Nanobody side chains against a Coprothermobacter DUF503 protein

A surface that mixes positive charges, negative charges and aromatic rings poses an awkward chemical problem: a binder has to cover the nonpolar parts while compensating any polar groups it takes away from water. That is the situation at this largely helical site on a DUF503 domain-containing protein from Coprothermobacter. The binder is a nanobody, and a script picks changes to apply to the best design so far, which I call the reference. Structures and outcomes alike come from computational prediction, with no assay behind them.

Target sequence: MFVGSLRLKLLINGSRTLKDKRQVVRSILDTVRSRRNVAAAEVGSLDNTSVAELGFATVNGQMNKVRESVDWIVNFIQDNYDLEILEQEITVY

Starting nanobody: QVQLVESGGGLVQAGGSLRLSCAASGSLSNIFGAGWYRQAPGKQRELVAAIISSGRIRYADSVKGRFTLSRDNAKNTVYLQMNSLKPEDTAVYYCNVIKRGEYWGQGTQVTVSS

Predicted complex (target, then binder):
Amino acid sequence: MFVGSLRLKLLINGSRTLKDKRQVVRSILDTVRSRRNVAAAEVGSLDNTSVAELGFATVNGQMNKVRESVDWIVNFIQDNYDLEILEQEITVY
Amino acid sequence: QVQLVESGGGLVQAGGSLRLSCAASGSLSNIFGAGWYRQAPGKQRELVAAIISSGRIRYADSVKGRFTLSRDNAKNTVYLQMNSLKPEDTAVYYCNVIKRGEYWGQGTQVTVSS
């Protein structure tokens, strides 16, 4: 059994209020969960109007499947949202 | 809340062109992104092209230079111009819109014969 953990620190372009940020964060979390079997949450920078820290976790019997899911999440976010990834941390157990 | 209808698919010979259209029945205002995905038999659905709210467009490496994504805001429509088609482009093409959640069309078949 392998567990994949992904922590992202994102700068959300054009976000000026907590409402702006929360709309983007909620869309990311809901869409990722709908496309993949992952747990997802905002895990830091909760009071920052333009920076969000998101955590994701997934489990699989195969390490390559865990890595594929984590890589997919990163690519999906970069492809579909106007933001920059400031920090990325991937851990597989 | 948003319904998406694809059109423009069909059968074409290699080297040919098709233009896919995705018409939205709901508002496309305040979306985060829109684009096209494709799924060939026995393969996972993959991104073809996407446009985000800023207007930045991303293409899959396999279609760069051959496919062009565009958007007509007045018509709530996203287009995919597909040129120099190859048999490996054969797939069901799906329109996708991301707002709070995501919306998918039912897909349009593109078949490229050699």
């Amino acid at each position: 059994m392998f567990v994949g953990s992904l922590r992202l620190k994102l700068l959300i372009n054009g976000s000026r209020t907590l409402k702006d940020k929360r709309q983007v964060v909620r869309s990311i979390l809901d869409t990722v969960r709908s496309r993949r079997n992952v747990a997802a949450a905002e895990v830091g920078s909760l009071d920052n109007t333009s920076v969000a820290e998101l955590g994701f976790a997934t489990v699989n019997g195969q390490m390559n499947k865990v890595r594929e899911s984590v890589d997919w999440i990163v690519n999906f976010i970069q492809d579909n949202y106007d933001l920059e990834i400031l920090e990325q941390e991937i851990t597989v157990y | 809340q948003v319904q998406l209808v694809e059109s423009g698919g069909g059968l074409v010979q290699a080297g040919g062109s098709l233009r896919l259209s995705c018409a939205a029945s709901g508002s496309l205002s305040n979306i985060f992104g829109a684009g096209w995905y494709r799924q060939a038999p026995g393969k996972q659905r993959e991104l073809v092209a996407a446009i985000i709210s800023s207007g930045r467009i991303r293409y899959a490496d396999s279609v760069k230079g051959r496919f062009t994504l565009s958007r007509d805001n007045a018509k709530n429509t996203v287009y995919l111009q597909m040129n120099s088609l190859k048999p490996e482009d054969t797939a069901v093409y799906y329109c996708n819109v991301i707002k709070r959640g995501e919306y998918w069309g039912q897909g349009t078949q593109v078949t490229v014969s050699s």

Numbering runs sequentially along each chain, without an antibody scheme. In the starting model, the binder's CDR1 lays Phe32 against target Gln23, Val24, Ser27 and Tyr81, while CDR2 meets the target stretch from Asp79 to Asp82. In CDR3, Ile98 sits against the target's aromatic rings. Binder Tyr37, Asn96, Glu102 and Trp104 surround target Arg35.

The first candidate makes two changes in the binder's CDR2, Ile52 to Thr and Arg58 to Lys. Ile52 rests against target Asn80, Tyr81 and Asp82, and Arg58 against target Asp79. The predicted outcome for engagement of the target is a large improvement, and both changes enter the reference. Thr52 keeps the same neighbours and adds a hydrogen bond to Asp82, while Lys58 still lies against Asp79. Binder Ser54 also gains backbone and side-chain hydrogen bonds to Asp82. Giving that carboxylate polar partners plausibly explains the gain, though neither change can be credited alone.

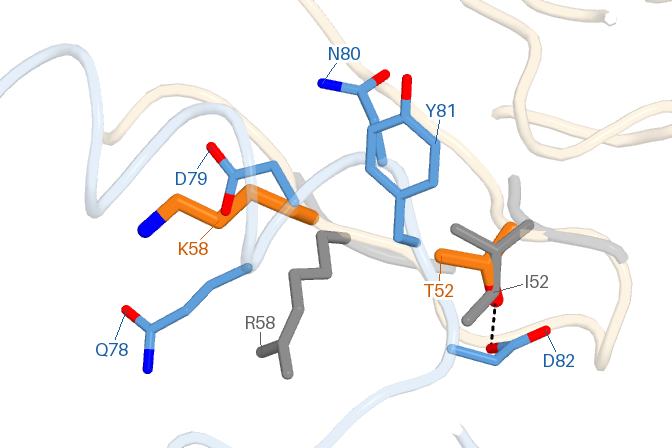
Ile52 to Thr and Arg58 to Lys beside target Gln78 through Asp82, with old side chains gray, new ones orange and target residues blue. Throughout, dashed lines are the polar contacts of just the one model drawn; a bond that most other predictions lack is treated as absent in the text.

Next comes binder Ser54 to Lys, replacing the serine that now bonds to target Asp82. With this change, the modelled hold on the target loosens sharply, so serine stays. Lys54 keeps the backbone bond and leans on Asp82, but the side-chain hydrogen bond is gone. A new salt bridge between binder Lys58 and target Asp79 does not compensate. A well-placed hydroxyl seems more useful here than a positive charge on a long, flexible arm.

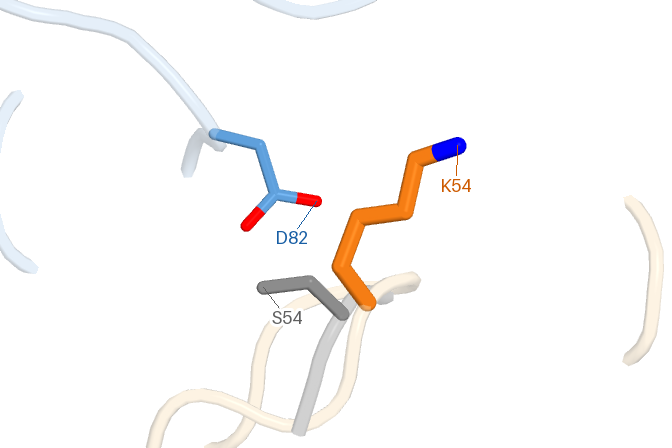
Ser54 to Lys, shown with target Asp82.

In the binder's CDR3, Glu102 to Asp shortens a residue that touches target Thr31, hydrogen bonds to Ser34 and forms a salt bridge with Arg35. The change is predicted to be beneficial for binding and is carried forward. Asp102 retains the Thr31 contact and the salt bridge while giving up the Ser34 bond. The shorter chain may hold its charge in place at less cost in flexibility, but the contacts alone do not explain the gain.

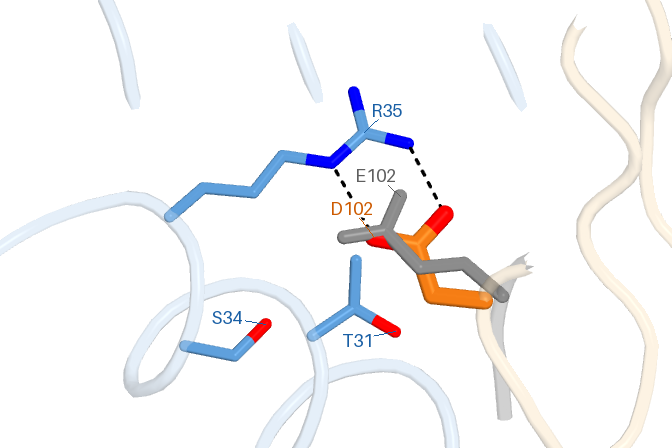
Glu102 to Asp among target Thr31, Ser34 and Arg35.

Binder Gly33 to Leu adds a side chain in CDR1, where glycine only grazes target Asn80. The model says this greatly weakens the interface, and the change is dropped. The variant has no reliable placement on the target, so its contacts cannot be read. A likely cause is too little room for a large, branched group.

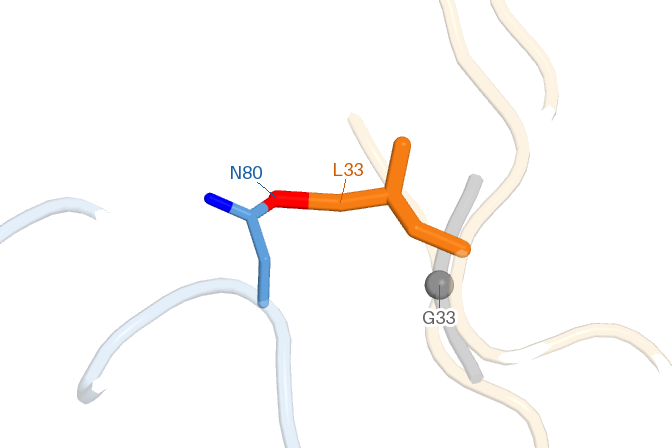
Gly33 to Leu next to target Asn80.

Binder Ile98 to Leu moves the branch point of the CDR3 residue lying against target Phe76, Asn80 and Tyr81. One would expect this variant to bind about as tightly as the reference, which keeps isoleucine. Leu98 holds those contacts and also reaches target Thr31. Elsewhere, binder Ser53 bonds to target Asp82 through its side chain instead of its backbone, and binder Arg100 no longer has its charge close to target Arg26. The aromatic patch apparently accepts either hydrocarbon shape.

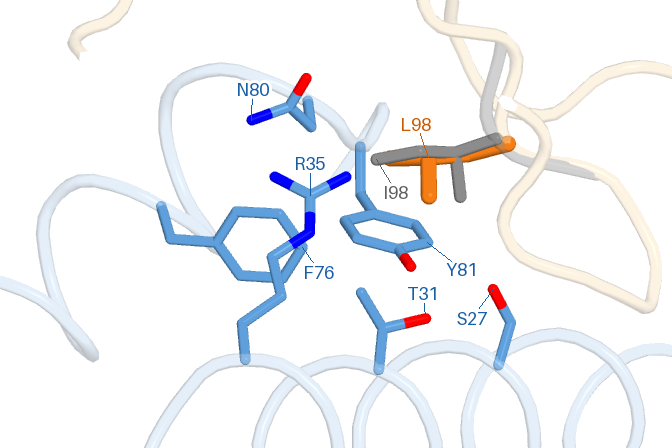
Ile98 to Leu with target Thr31, Phe76, Asn80 and Tyr81.

Back in the binder's CDR2, Ser54 to Asn puts an amide in place of the hydroxyl bonded to target Asp82. The computed outcome for engagement is a large loss, and the reference stands. Asn54 still touches and hydrogen bonds to Asp82, but its backbone bond disappears, as do the bonds to Asp82 from binder Thr52 and the Ser53 backbone. Taken with the lysine result, this suggests that the loop needs a small residue here to close around the carboxylate.

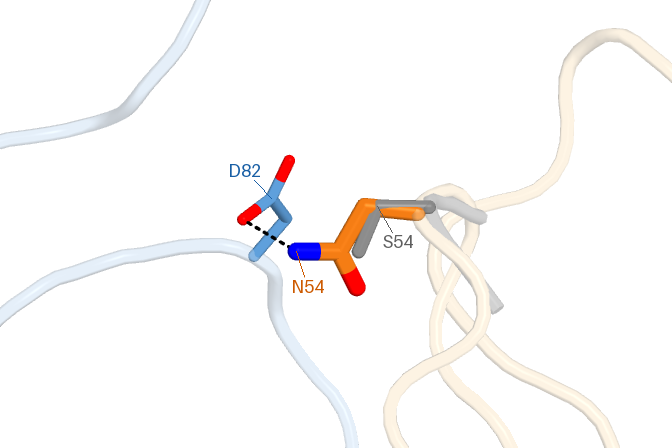
Ser54 to Asn beside target Asp82.

Binder Ile98 to Glu places a carboxylate where hydrocarbon meets target Phe76, Asn80 and Tyr81. With it, the predicted hold on the target becomes far looser, so Ile98 remains. The model cannot settle on a bound arrangement. Burying a charge against aromatic rings probably costs hydration that this patch cannot repay, a cost that neither isoleucine nor leucine incurs.

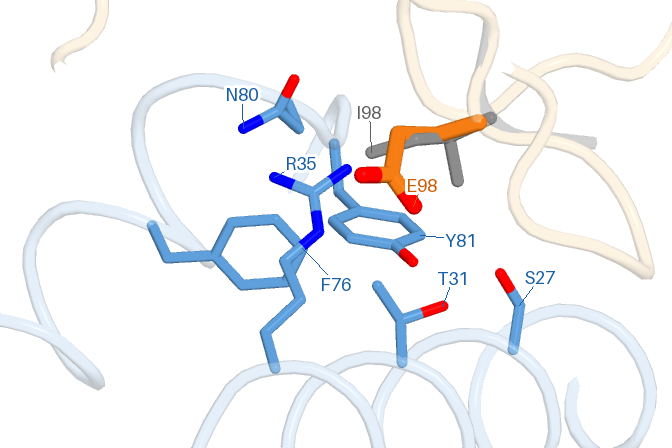
Ile98 to Glu, laid onto the reference pose, with target Phe76, Asn80 and Tyr81.

Binder Arg56 to Asn alters a CDR2 residue that, in the reference, hydrogen bonds to the backbone of target Gln78 and Tyr81. It is predicted to be highly detrimental to binding and is not kept. Asn56 merely brushes target Asp82, and the backbone bonds vanish, although binder Ser53 gains a side-chain bond to Asp82. Asparagine can donate hydrogen bonds too, but it probably lacks the reach to find those carbonyls.

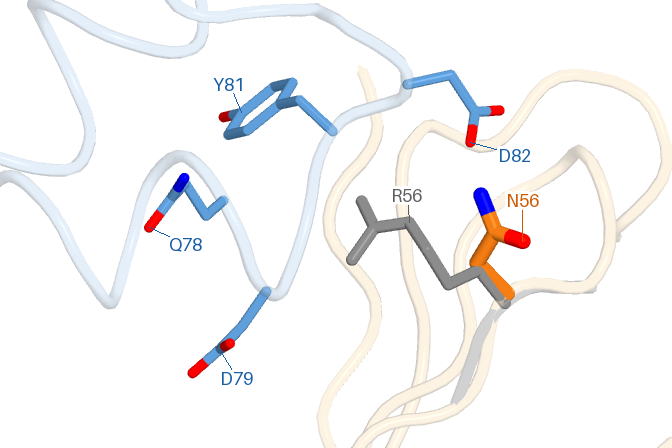
Arg56 to Asn near target Gln78, Tyr81 and Asp82.

Another candidate pairs binder Arg56 to Thr with Arg100 to Asn. Arg56 makes the backbone bonds just described, while Arg100 in CDR3 lies against target Arg26, positive charge beside positive charge. According to the model, the pair weakens the interface severely, and neither change is retained. Thr56 scarcely reaches target Asp82, and Asn100 finds no lasting partner. Binder Ile98 loses target Tyr81, and the backbone of binder Lys99 loses its bond to target Ser27. Any relief of repulsion appears outweighed, but the effect of changing position 100 cannot be separated out.

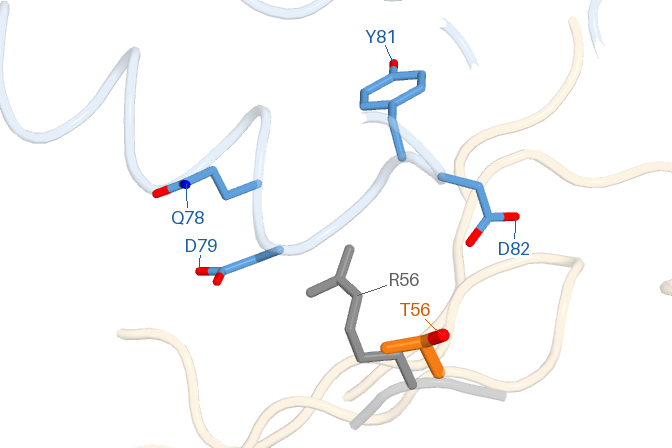
Arg56 to Thr with target Gln78, Tyr81 and Asp82.

Binder Asp102 to Gln neutralizes the residue that touches target Thr31 and pairs with Arg35. One would expect this variant to bind far more weakly than the reference, so aspartate stays. Gln102 contacts target Thr31 and Phe76 and hydrogen bonds to Arg35, and the backbone of binder Gly101 gains a bond to Thr31. However, the salt bridge is gone, and binder Tyr37, Asn96 and Trp104 all lose their interactions with Arg35. The negative charge may be what holds that arginine within their reach.

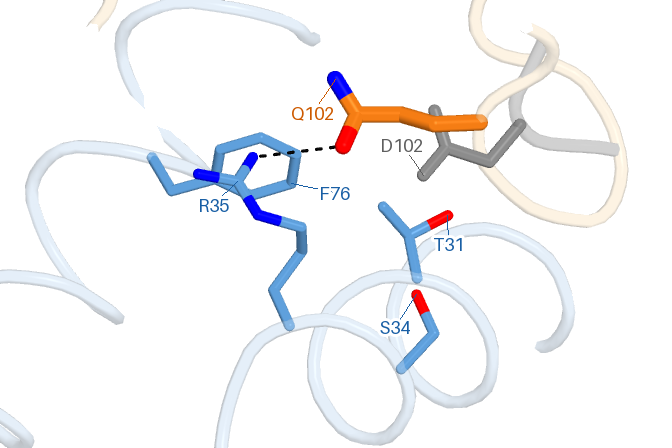
Asp102 to Gln among target Thr31, Arg35 and Phe76.

Binder Ser53 to Lys and Asn96 to Trp arrive together. Ser53 in CDR2 bonds through its backbone to target Asp82, and Asn96 in CDR3 hydrogen bonds to target Arg35. The predicted result for engagement is a large loss, and both are discarded. No trustworthy complex emerges. Tryptophan could crowd Arg35 and lysine could disturb the loop around Asp82, but either or both may be responsible.

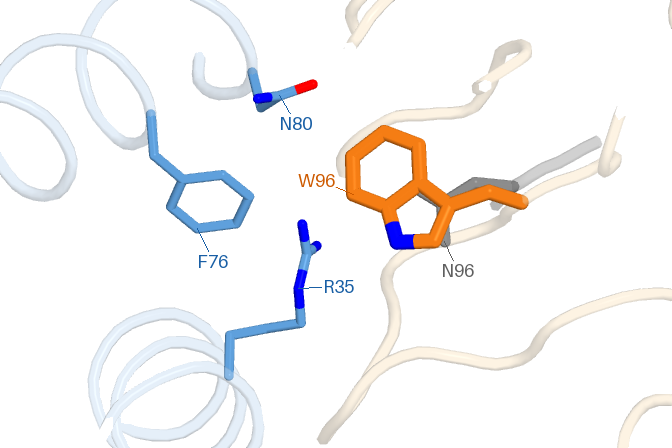
Asn96 to Trp beside target Arg35, Phe76 and Asn80.

Binder Asp102 to His substitutes a ring for the carboxylate next to target Thr31 and Arg35. With histidine, the computed hold loosens greatly, leaving the reference as it is. The binder's position is too uncertain to assign contacts. Histidine is bulkier and mostly neutral, so it presumably cannot replace the salt bridge.

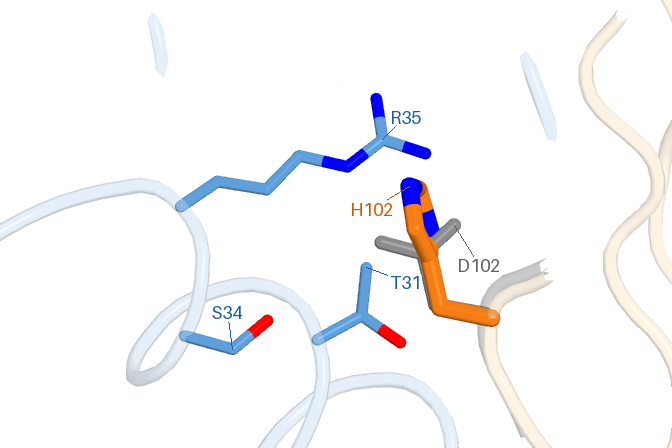
Asp102 to His, laid onto the reference pose, with target Thr31, Ser34 and Arg35.

Binder Thr52 to Arg lengthens the CDR2 residue that rests on target Asn80 and Tyr81 and bonds to Asp82. The change is predicted to be detrimental to binding, so threonine is kept. Arg52 stretches along target Asp79 through Asp82 and bonds to the Gln78 backbone, but makes no hydrogen bond to Asp82. Meanwhile, binder Arg56 loses its bonds to the Gln78 and Tyr81 backbone. The new arginine seems to compete for a site that is already served.

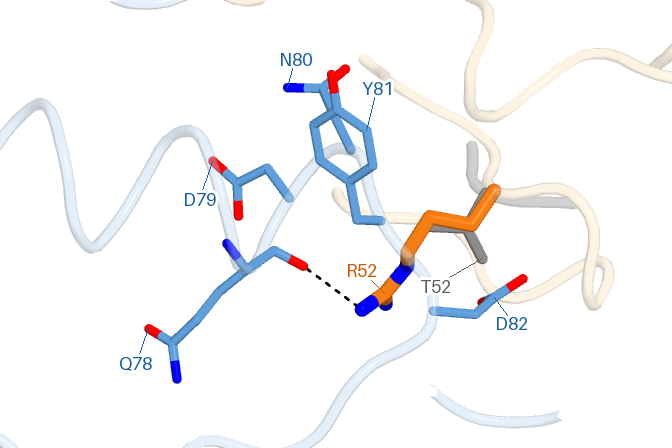
Thr52 to Arg alongside target Gln78 through Asp82.

In CDR1, binder Phe32 to Tyr adds a hydroxyl to the ring lying on target Gln23, Val24, Ser27 and Tyr81. The model says this leaves the interface about as strong as before, and the reference keeps phenylalanine. Tyr32 retains these neighbours except Gln23, and binder Ser53 loses its backbone bond to target Asp82. The ring probably does the useful work, since the hydroxyl finds no hydrogen bond on the target.

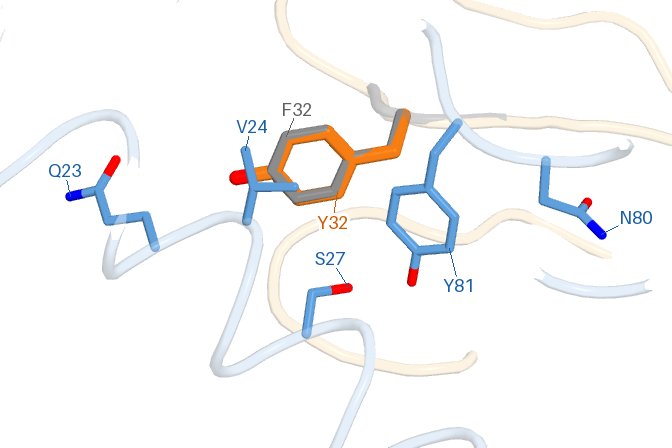
Phe32 to Tyr with target Gln23, Val24, Ser27 and Tyr81.

Binder Asp102 to Arg reverses the charge of the residue touching target Thr31 and bridging to Arg35. One would expect much weaker binding than with the reference, and the change is rejected. The prediction offers no dependable binding geometry. Repulsion from Arg35 and added bulk are likely causes, in keeping with the losses seen when glutamine or histidine replaces the acid.

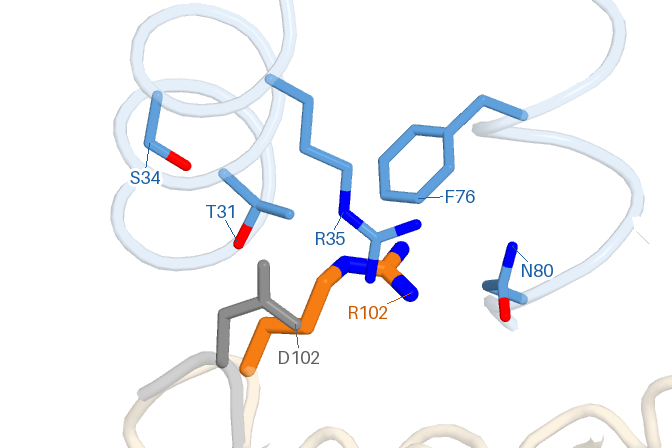
Asp102 to Arg, laid onto the reference pose, with target Thr31, Arg35 and Phe76.

Binder Gly33 to Ser revisits the CDR1 glycine that lightly brushes target Asn80. The predicted outcome for engagement is an improvement, and serine joins the reference. Ser33 sits against Asn80 and hydrogen bonds to it. Binder Ser53 switches from a backbone to a side-chain bond with target Asp82, and binder Ile98 loses contact with target Tyr81. A small polar group seems to fit where leucine does not, giving the target's asparagine a partner.

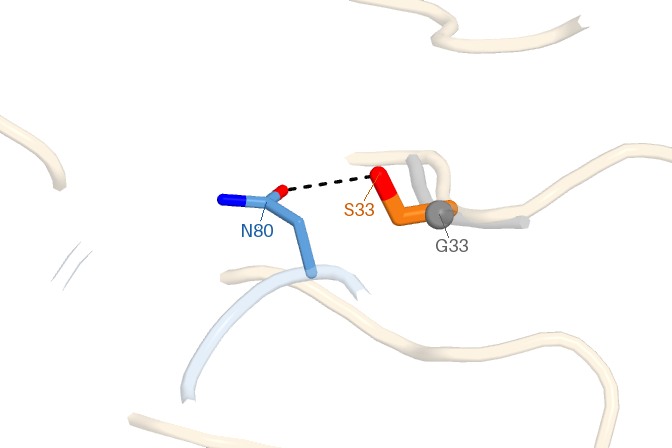
Gly33 to Ser next to target Asn80.

Binder Arg56 to Tyr puts an aromatic ring in place of the side chain bonded to the backbone of target Gln78 and Tyr81. With tyrosine, the modelled hold loosens, so arginine stays. Tyr56 makes only glancing contact with target Gln78 and Asp82, and binder Lys99 loses its backbone bond to target Ser27. Alongside the asparagine result, this suggests that the position needs both reach and suitably arranged hydrogen bond donors.

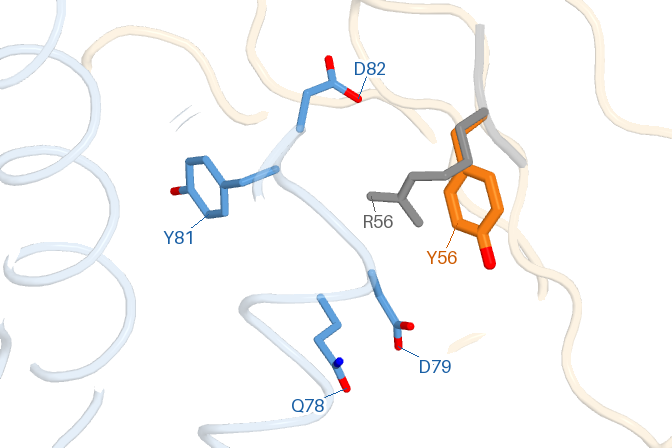
Arg56 to Tyr near target Gln78, Tyr81 and Asp82.

The best design overall carries Gly33 to Ser, Ile52 to Thr, Arg58 to Lys and Glu102 to Asp. It is predicted to engage the target far better than the starting nanobody, and its interface is modelled with confidence.

Final nanobody: QVQLVESGGGLVQAGGSLRLSCAASGSLSNIFSAGWYRQAPGKQRELVAAITSSGRIKYADSVKGRFTLSRDNAKNTVYLQMNSLKPEDTAVYYCNVIKRGDYWGQGTQVTVSS

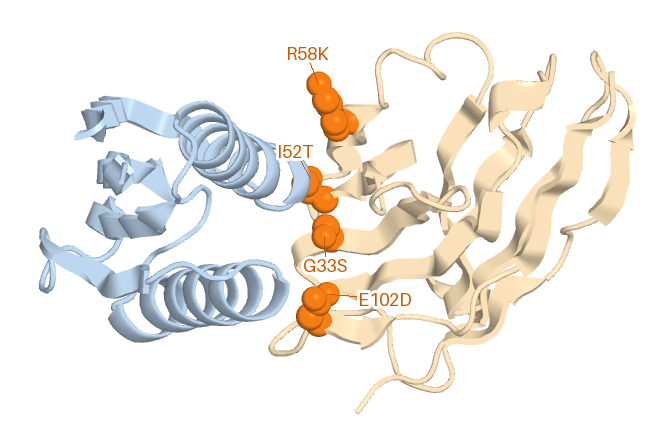
The whole final complex, with the target pale blue, the binder pale orange and side chains that differ from the start as orange spheres.

For this target, the predictions favor compact polar groups on either side of a nonpolar contact. Target Asp82 is best served by the small hydroxyl-bearing binder residues Thr52, Ser53 and Ser54, with binder Arg56 reaching the adjacent target backbone and binder Ser33 bonding to target Asn80. Target Arg35 calls for an acid at binder position 102, preferably aspartate, supported by binder Tyr37, Asn96 and Trp104. The target's nonpolar surface suits isoleucine or leucine at binder position 98 and phenylalanine or tyrosine at 32. On the binder, the predictions argue against larger side chains at 33 or 54, a competing arginine at 52, a carboxylate at 98, and giving up either the arginine at 56 or the negative charge at 102.